Reshaping a nanobody against a Eubacteriales protein

The surface this nanobody covered ran from the target's N-terminus across two helical stretches to a neighbouring loop, mixing aromatic and methionine side chains with polar and charged ones. The target was a large polyvalent protein-associated domain-containing protein from Eubacteriales, possibly just one domain of it. All structures and binding outcomes here were computed, and none came from an assay.

The target sequence: MDIQEINQSSPEFLYQMLGRLEADCLYYLGNGGRFAGHLWADNEREQIKLMRMIYRRLCEIGAAPEWMSEQQINDFAEQMLVV

The starting nanobody: EVQLVESGGGLVQAGGFLRLSCELRGSDFLFYYMAWFRQAPGKEREFVAGMFVTENYAEFVKGRFTISRDNAKSTVYLQMSSLKPEDTAIYFCARAKKRKTPEAEELFAYWGRGTQVTVSS

Co-folded model of the target and the binder:
């Protein structure tokens, strides 16, 4: 999913996509045992990048999610992008 | 159980129209790339069209077919117009294993049984 697809997506779809990406991160860090295959994007860096792009797009169009912040995405990045 | 159920195939004259439908049952639809493939007798299965958000088409489509999806109904469509006898094939619906825009059939995890499209001259 790239920037062109994000820009063509409705806020409703972007909320659903962001929620799925978050759930994948929570599973990855918990019972998923840090297996990247549980992530929608199959890659920790790509997963975080996509979440950030969607979040920022929602902010740009005045539809920022009430249930998530950029700090929470940064917290996922810190936990998932460790060596 | 995951099922892909195609419908809308049939016999049509050259220059005609058909609308194929494919409903995904028993798995996620919303977050996955969906595609149509076709297979003519004695030929390999080939990519026709696919989409996640944006549409991708094989070169031979040349604007004659339009792929679309209805996420609320877990259904992908192929609107076929200006049909030619060369379009005669079994048309298969597929859901990708990965979320990228794949055109290679080995990147698809689930397949429908297919629907026959026959275009008479």
């Amino acid at each position: 999913m790239d920037i062109q697809e994000i820009n063509q997506s409705s806020p409703e779809f972007l909320y659903q996509m962001l929620g799925r990406l978050e759930a994948d991160c929570l599973y990855y860090l918990g019972n998923g045992g840090r297996f990247a295959g549980h992530l929608w994007a199959d890659n920790e860096r790509e997963q975080i990048k996509l979440m950030r792009m969607i979040y920022r797009r929602l902010c740009e169009i005045g539809a920022a999610p009430e249930w998530m912040s950029e700090q929470q995405i940064n917290d996922f990045a810190e936990q998932m992008l460790v060596v | 159980e995951v099922q892909l159920v195609e419908s809308g195939g049939g016999l049509v004259q050259a220059g005609g129209f058909l609308r194929l439908s494919c409903e995904l049952r028993g798995s996620d639809f919303l977050f996955y790339y969906m595609a149509w493939f076709r297979q003519a007798p004695g030929k390999e299965r080939e990519f026709v069209a696919g989409m996640f958000v944006t549409e991708n088409y094989a070169e031979f489509v040349k604007g004659r077919f339009t792929i679309s999806r209805d996420n609320a109904k877990s259904t992908v469509y192929l609107q076929m117009s200006s049909l030619k006898p060369e379009d005669t094939a079994i048309y298969f619906c597929a859901r990708a294993k990965k979320r990228k825009t794949p055109e290679a059939e080995e990147l698809f995890a689930y397949w429908g049984r297919g629907t026959q499209v026959t275009v008479s001259s």

Numbering runs sequentially along each chain, without an antibody scheme. In the binder's CDR1 loop, D28 formed a salt bridge with target R20, L30 lay against F13 and Q16, and F31 rested on Q16, M17 and R20 while its backbone hydrogen-bonded to W40. In CDR2, F52 met target M1, F13 and W40, while V53 and T54 touched E5. In CDR3, K98 paired with target D42 and R99 leaned on W40.

A script chose the swaps, always in the binder. Each candidate was built on and compared with the best so far, the working design.

Where L30→H, F31→W and F52→I were made together, predicted affinity fell sharply. The candidate could not be placed reliably on the target. All three original side chains had lain on the patch around target F13 and Q16, so a disturbed fit there seemed likely, though no single swap could be blamed.

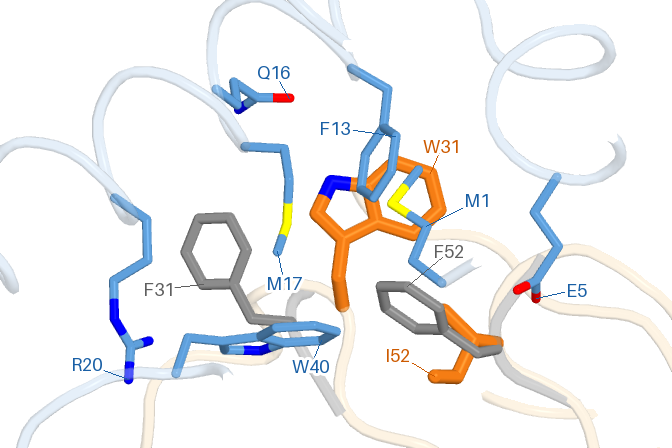
F31→W and F52→I, laid onto the earlier pose near target F13, Q16 and W40, with old side chains gray, new ones orange and target residues blue. These views use one predicted model apiece and draw its polar contacts as dashes; the text goes by what most predictions agree on, which may be fewer bonds.

The binder bearing L30→Q, F52→N and K98→R was predicted to stick far worse than the working design. Its position on the target was uncertain. Arginine kept the charge that had paired with target D42, but the two amides were probably poor substitutes for greasy side chains beside target F13.

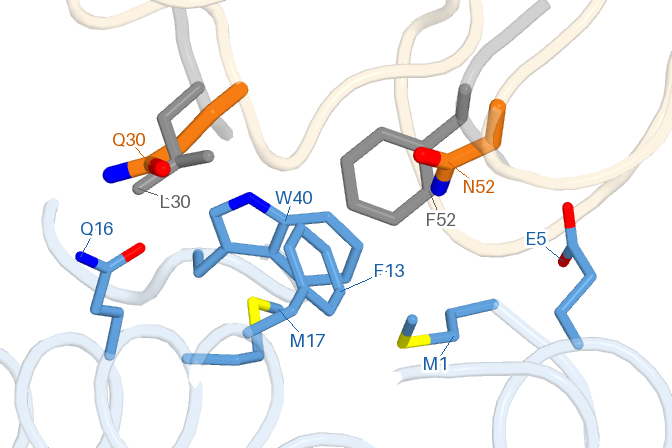
F52→N and L30→Q near target M1, F13, Q16 and W40.

With F31→P, F52→Q and V53→A in place, the modelled binding was much weaker. No dependable arrangement emerged. The swaps removed two aromatic rings and trimmed the side chain against target E5, and proline also restricts the backbone. Any of these could have mattered.

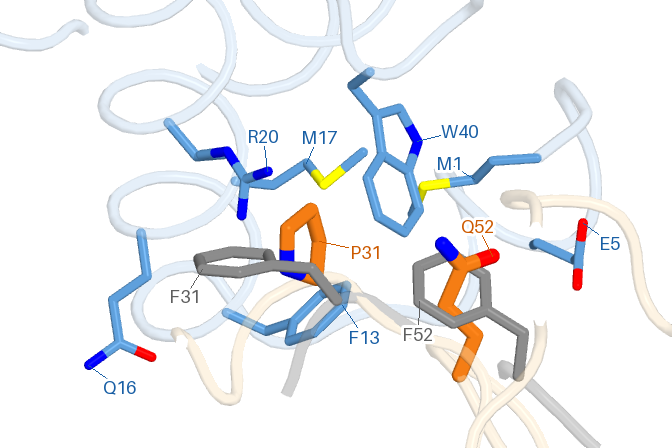
F31→P and F52→Q near target F13, M17, R20 and W40.

The candidate carrying V53→Y alone was expected to engage the target far less tightly. It had no convincing docked position. Valine had sat against target E5, hydrogen-bonding to it through the backbone, and a tyrosine ring may have been too big for so close an approach.

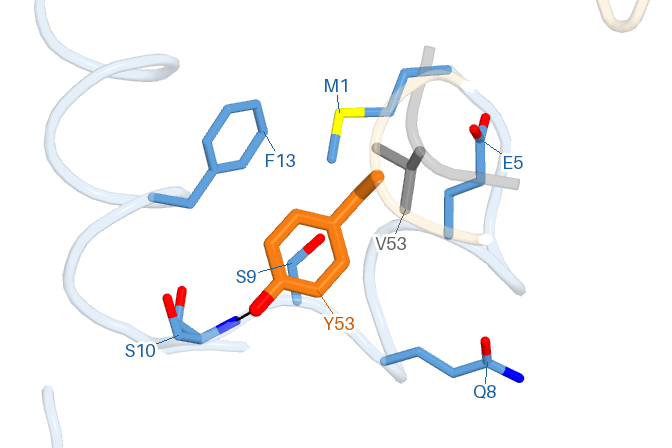
V53→Y near target E5, Q8, S9 and F13.

The consequence of D28→E, T54→L and R99→N was stronger predicted binding, and this became the working design. E28 kept the salt bridge to target R20. Where threonine had touched only target E5, the longer L54 also reached Q4 and Q8 along the helix. N99 stayed against target W40 and added a hydrogen bond to its backbone, a job well suited to a short amide. The new contacts plausibly helped, though the credit could not be divided.

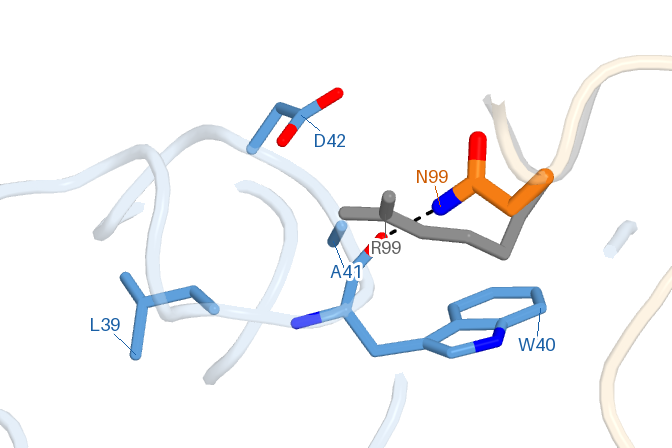
R99→N beside target L39, W40, A41 and D42.

Where E28→Y, L30→Q and F52→M were introduced, computed affinity slipped. Y28 gave up the salt bridge, Q30 traded its nonpolar contacts for a hydrogen bond to target Q16, and M52 touched M1 but no longer F13 or W40. Binder F31 and V53 picked up target F13, and K98 hydrogen-bonded to the backbone of L39, but apparently these did not cover the losses.

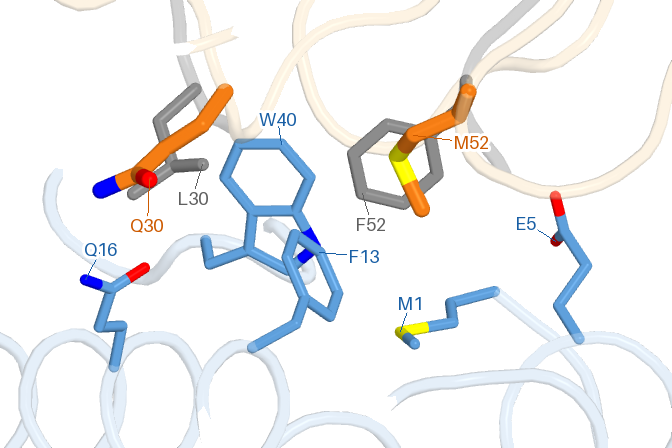
F52→M and L30→Q near target M1, F13, Q16 and W40.

The binder bearing A104→S was predicted to stick about as well as the working design. Neither side chain at this CDR3 position made lasting contact with the target, so the added hydroxyl had no evident partner there. The swap was not kept.

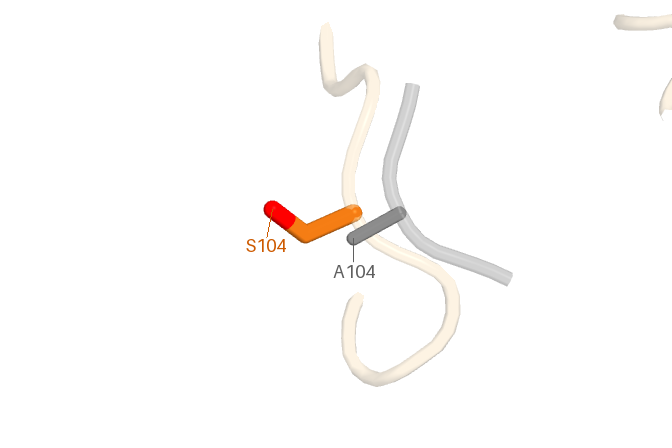
A104→S, with no target residue close enough to draw.

With V53→L, L107→E and F108→Y, the prediction was much poorer binding. The complex could not be modelled with confidence. Of these positions only 53 had been touching the target, at E5, so crowding by leucine was one possibility. The two CDR3 swaps might also have unsettled their own loop.

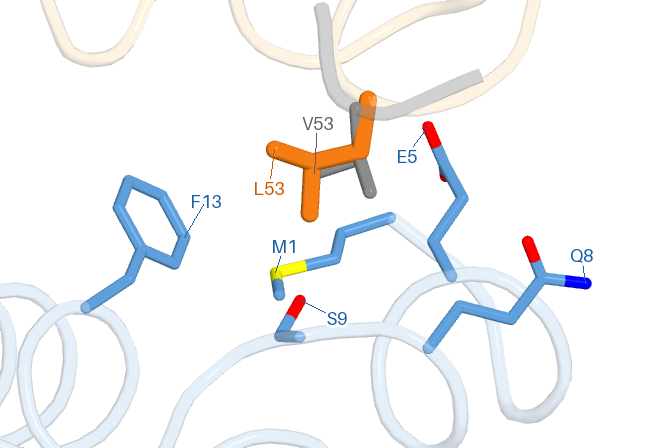
V53→L near target E5, Q8 and F13.

The candidate with L30→M, Y32→W and K98→G was computed to engage the target more tightly, and it took over as the working design. Flexible, nonpolar M30 kept leucine's contacts with target F13 and Q16. Y32 had only grazed target R20, whereas W32 settled its broad ring against W40. G98 surrendered the salt bridge to target D42, while N99 gained a hydrogen bond to the backbone of A41. A closer fit around this target loop may have outweighed the lost charge pair.

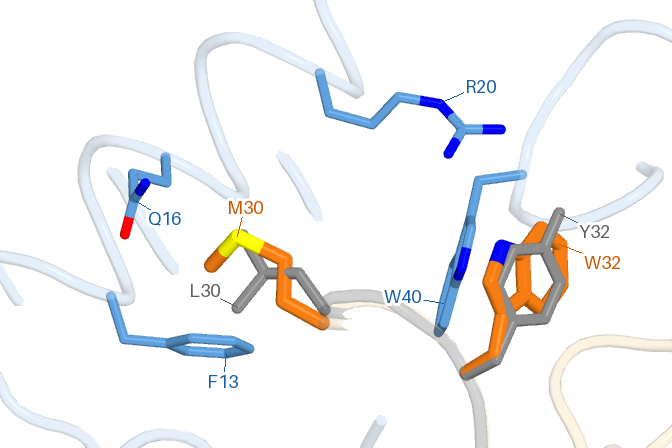
L30→M and Y32→W near target F13, Q16, R20 and W40.

The result of A96→R in CDR3 was weakened binding in the model. Neither residue held a contact with the target, but binder W32 lost its hold on target W40. Binder V53 and L54 gained backbone hydrogen bonds to target E5, and V53 reached F13, so the bulky arginine may have shifted the loops unhelpfully from a distance.

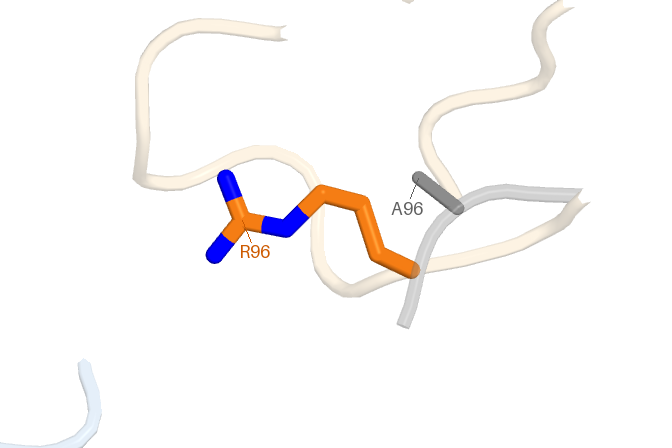
A96→R, with no target residue near enough to show.

Where F52→N was made by itself, predicted affinity dropped steeply. No trustworthy placement was found. Phenylalanine had bridged target M1, F13 and W40, and a small polar amide presumably could not fill that hydrophobic space. This one swap was enough to undo the modelled complex.

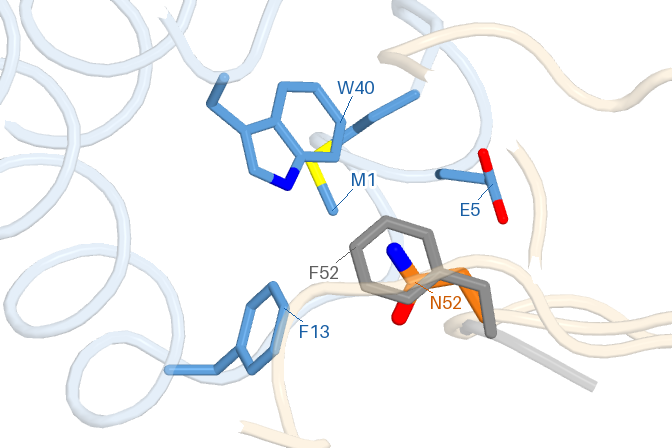
F52→N among target M1, E5, F13 and W40.

The binder bearing W32→Y, N99→G and E103→V was expected to stick worse than the working design. Y32 left target W40 and merely brushed R20. G99 lost the hydrogen bonds to the backbone of target W40 and A41, while position 103 stayed out of contact. Binder V53 regained its backbone bond to E5, but the looser hold on the W40 loop probably counted for more.

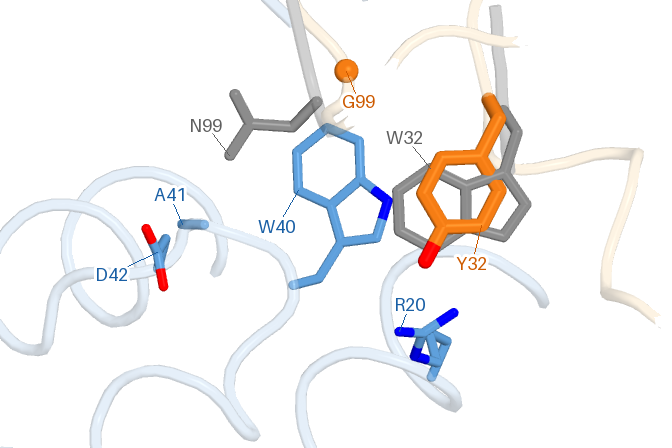
N99→G and W32→Y near target R20, W40, A41 and D42.

With E28→W, F52→L and L54→S, binding was predicted to be far weaker. The binder's placement became unreliable. The swaps removed the charge facing target R20, the ring between F13 and W40, and much of the side chain lying along Q4, E5 and Q8, leaving several possible causes.

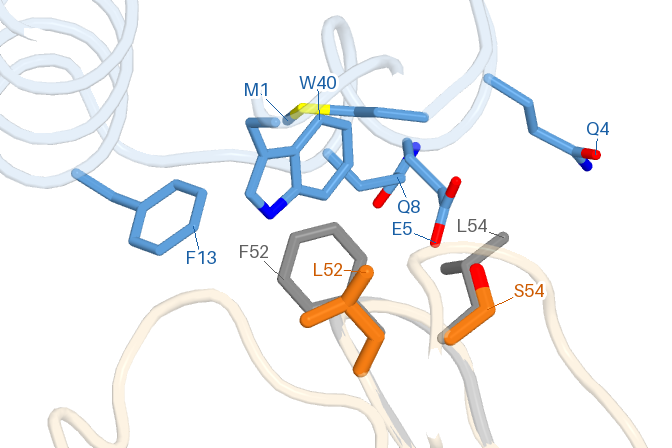
F52→L and L54→S, laid onto the earlier pose near target E5, Q8, F13 and W40.

The candidate carrying only W32→L engaged the target less tightly in the prediction. Leucine did not hold onto target W40, and binder N99 lost its bond to the A41 backbone, although V53 gained contact with F13. Since tyrosine had also missed W40, the size of tryptophan's ring seemed to matter, beyond being simply greasy or aromatic.

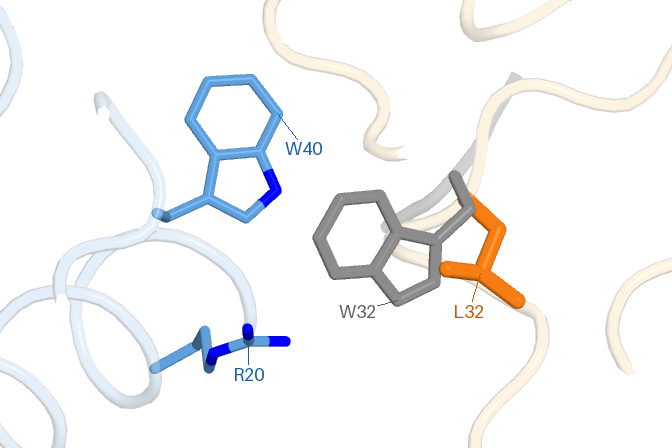
W32→L near target R20 and W40.

The consequence of Y33→F in CDR1 was strengthened predicted binding, and the swap joined the working design. Neither ring kept up any contact with the target, so the contacts did not explain the gain. Dropping the hydroxyl may have helped the binder's own loops settle, but that was a guess.

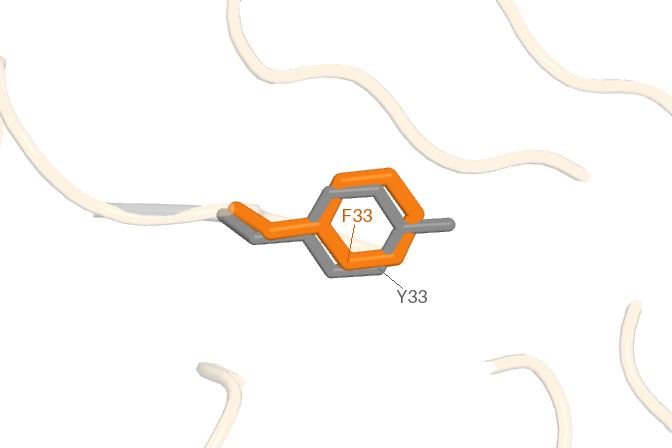
Y33→F, with no target residue within drawing range.

Where V53→W was made, computed affinity plunged. The candidate found no credible position on the target. Valine had by now been nestled against target E5 and Q8, and this result echoed the tyrosine swap in suggesting too little room for a large ring.

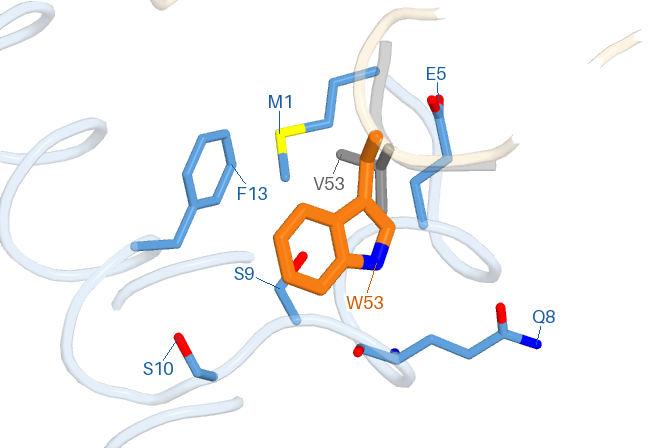
V53→W near target E5, Q8, S9 and F13.

The binder bearing E28→Q, F31→Y and V53→R was predicted to stick far worse. How it would dock was unclear. Glutamine removed the charge paired with target R20, and tyrosine added a hydroxyl near Q16 and M17. Arginine might have complemented target E5, but it was another long side chain where valine had fitted.

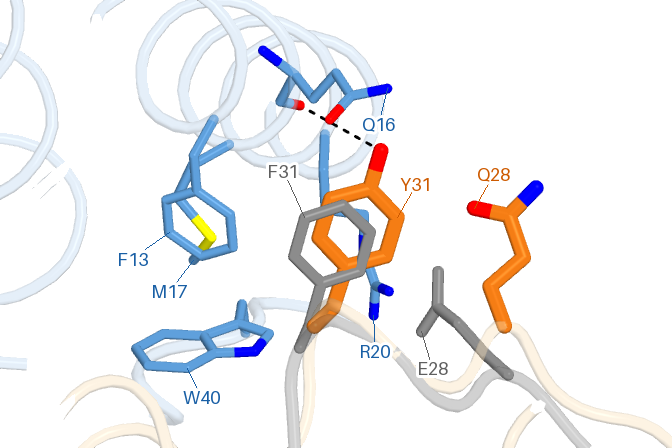
F31→Y and E28→Q near target Q16, M17, R20 and W40.

With L54→F, modelled binding stayed about the same, and leucine was retained. Leucine had been touching target E5 and Q8, and the ring reached Q4 as well, to no clear benefit. Unlike its neighbour at 53, this position seemed to have room to spare.

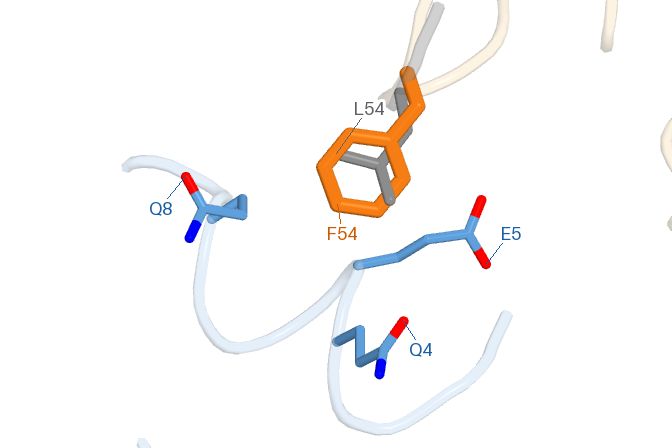
L54→F beside target Q4, E5 and Q8.

The candidate with F31→Y alone was computed to engage the target less tightly. Y31 kept target M17 and R20 and the backbone bond to W40, but lost Q16, while binder L54 picked up Q4. The extra hydroxyl probably spoiled the ring's seat against the helix.

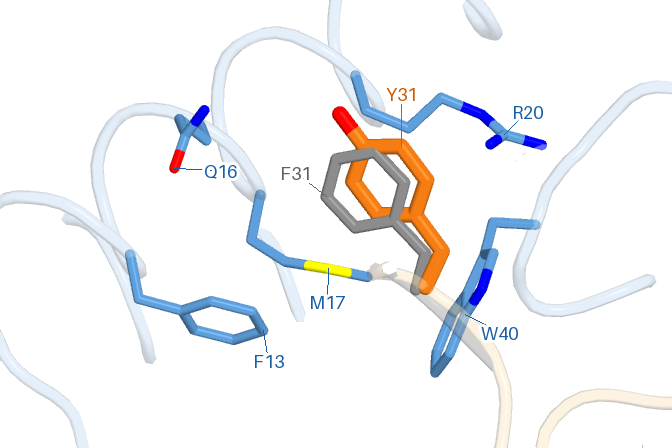
F31→Y near target Q16, M17, R20 and W40.

The best design overall was the one completed by Y33→F, which also carried D28→E, L30→M, Y32→W, T54→L, K98→G and R99→N. It was predicted to bind far better than the starting nanobody, with a confidently modelled interface.

Its sequence: EVQLVESGGGLVQAGGFLRLSCELRGSEFMFWFMAWFRQAPGKEREFVAGMFVLENYAEFVKGRFTISRDNAKSTVYLQMSSLKPEDTAIYFCARAKGNKTPEAEELFAYWGRGTQVTVSS

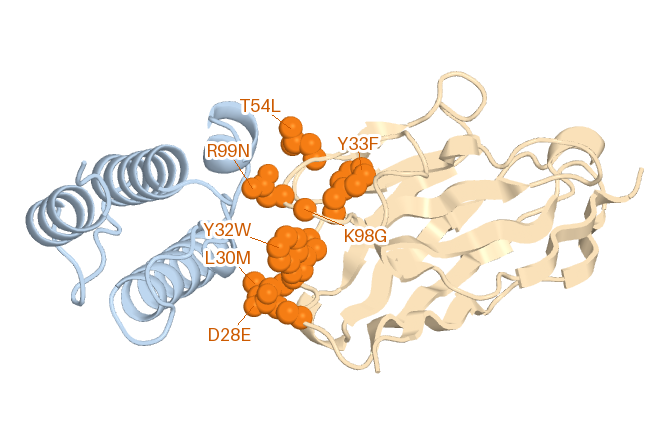
The final complex, with the target pale blue, the binder pale orange and side chains that differ from the start as orange spheres.

For this target, the predictions favored an aromatic core in the binder: phenylalanine at 52 among target M1, F13 and W40, phenylalanine at 31 against Q16, M17 and R20, and tryptophan at 32 against W40. Along the target's first helix, they favored compact valine at 53 and either leucine or phenylalanine at 54. Phenylalanine also beat tyrosine at 33, away from the contacts.

With less certainty, because these swaps came in groups, they favored an acid at 28 facing target R20, a nonpolar side chain at 30 over F13, and asparagine at 99 bonding to the backbone of W40 and A41. The salt bridge to target D42 appeared dispensable. The predictions argued against replacing binder F52, enlarging V53, shrinking W32, adding a hydroxyl to F31 or putting arginine at 96.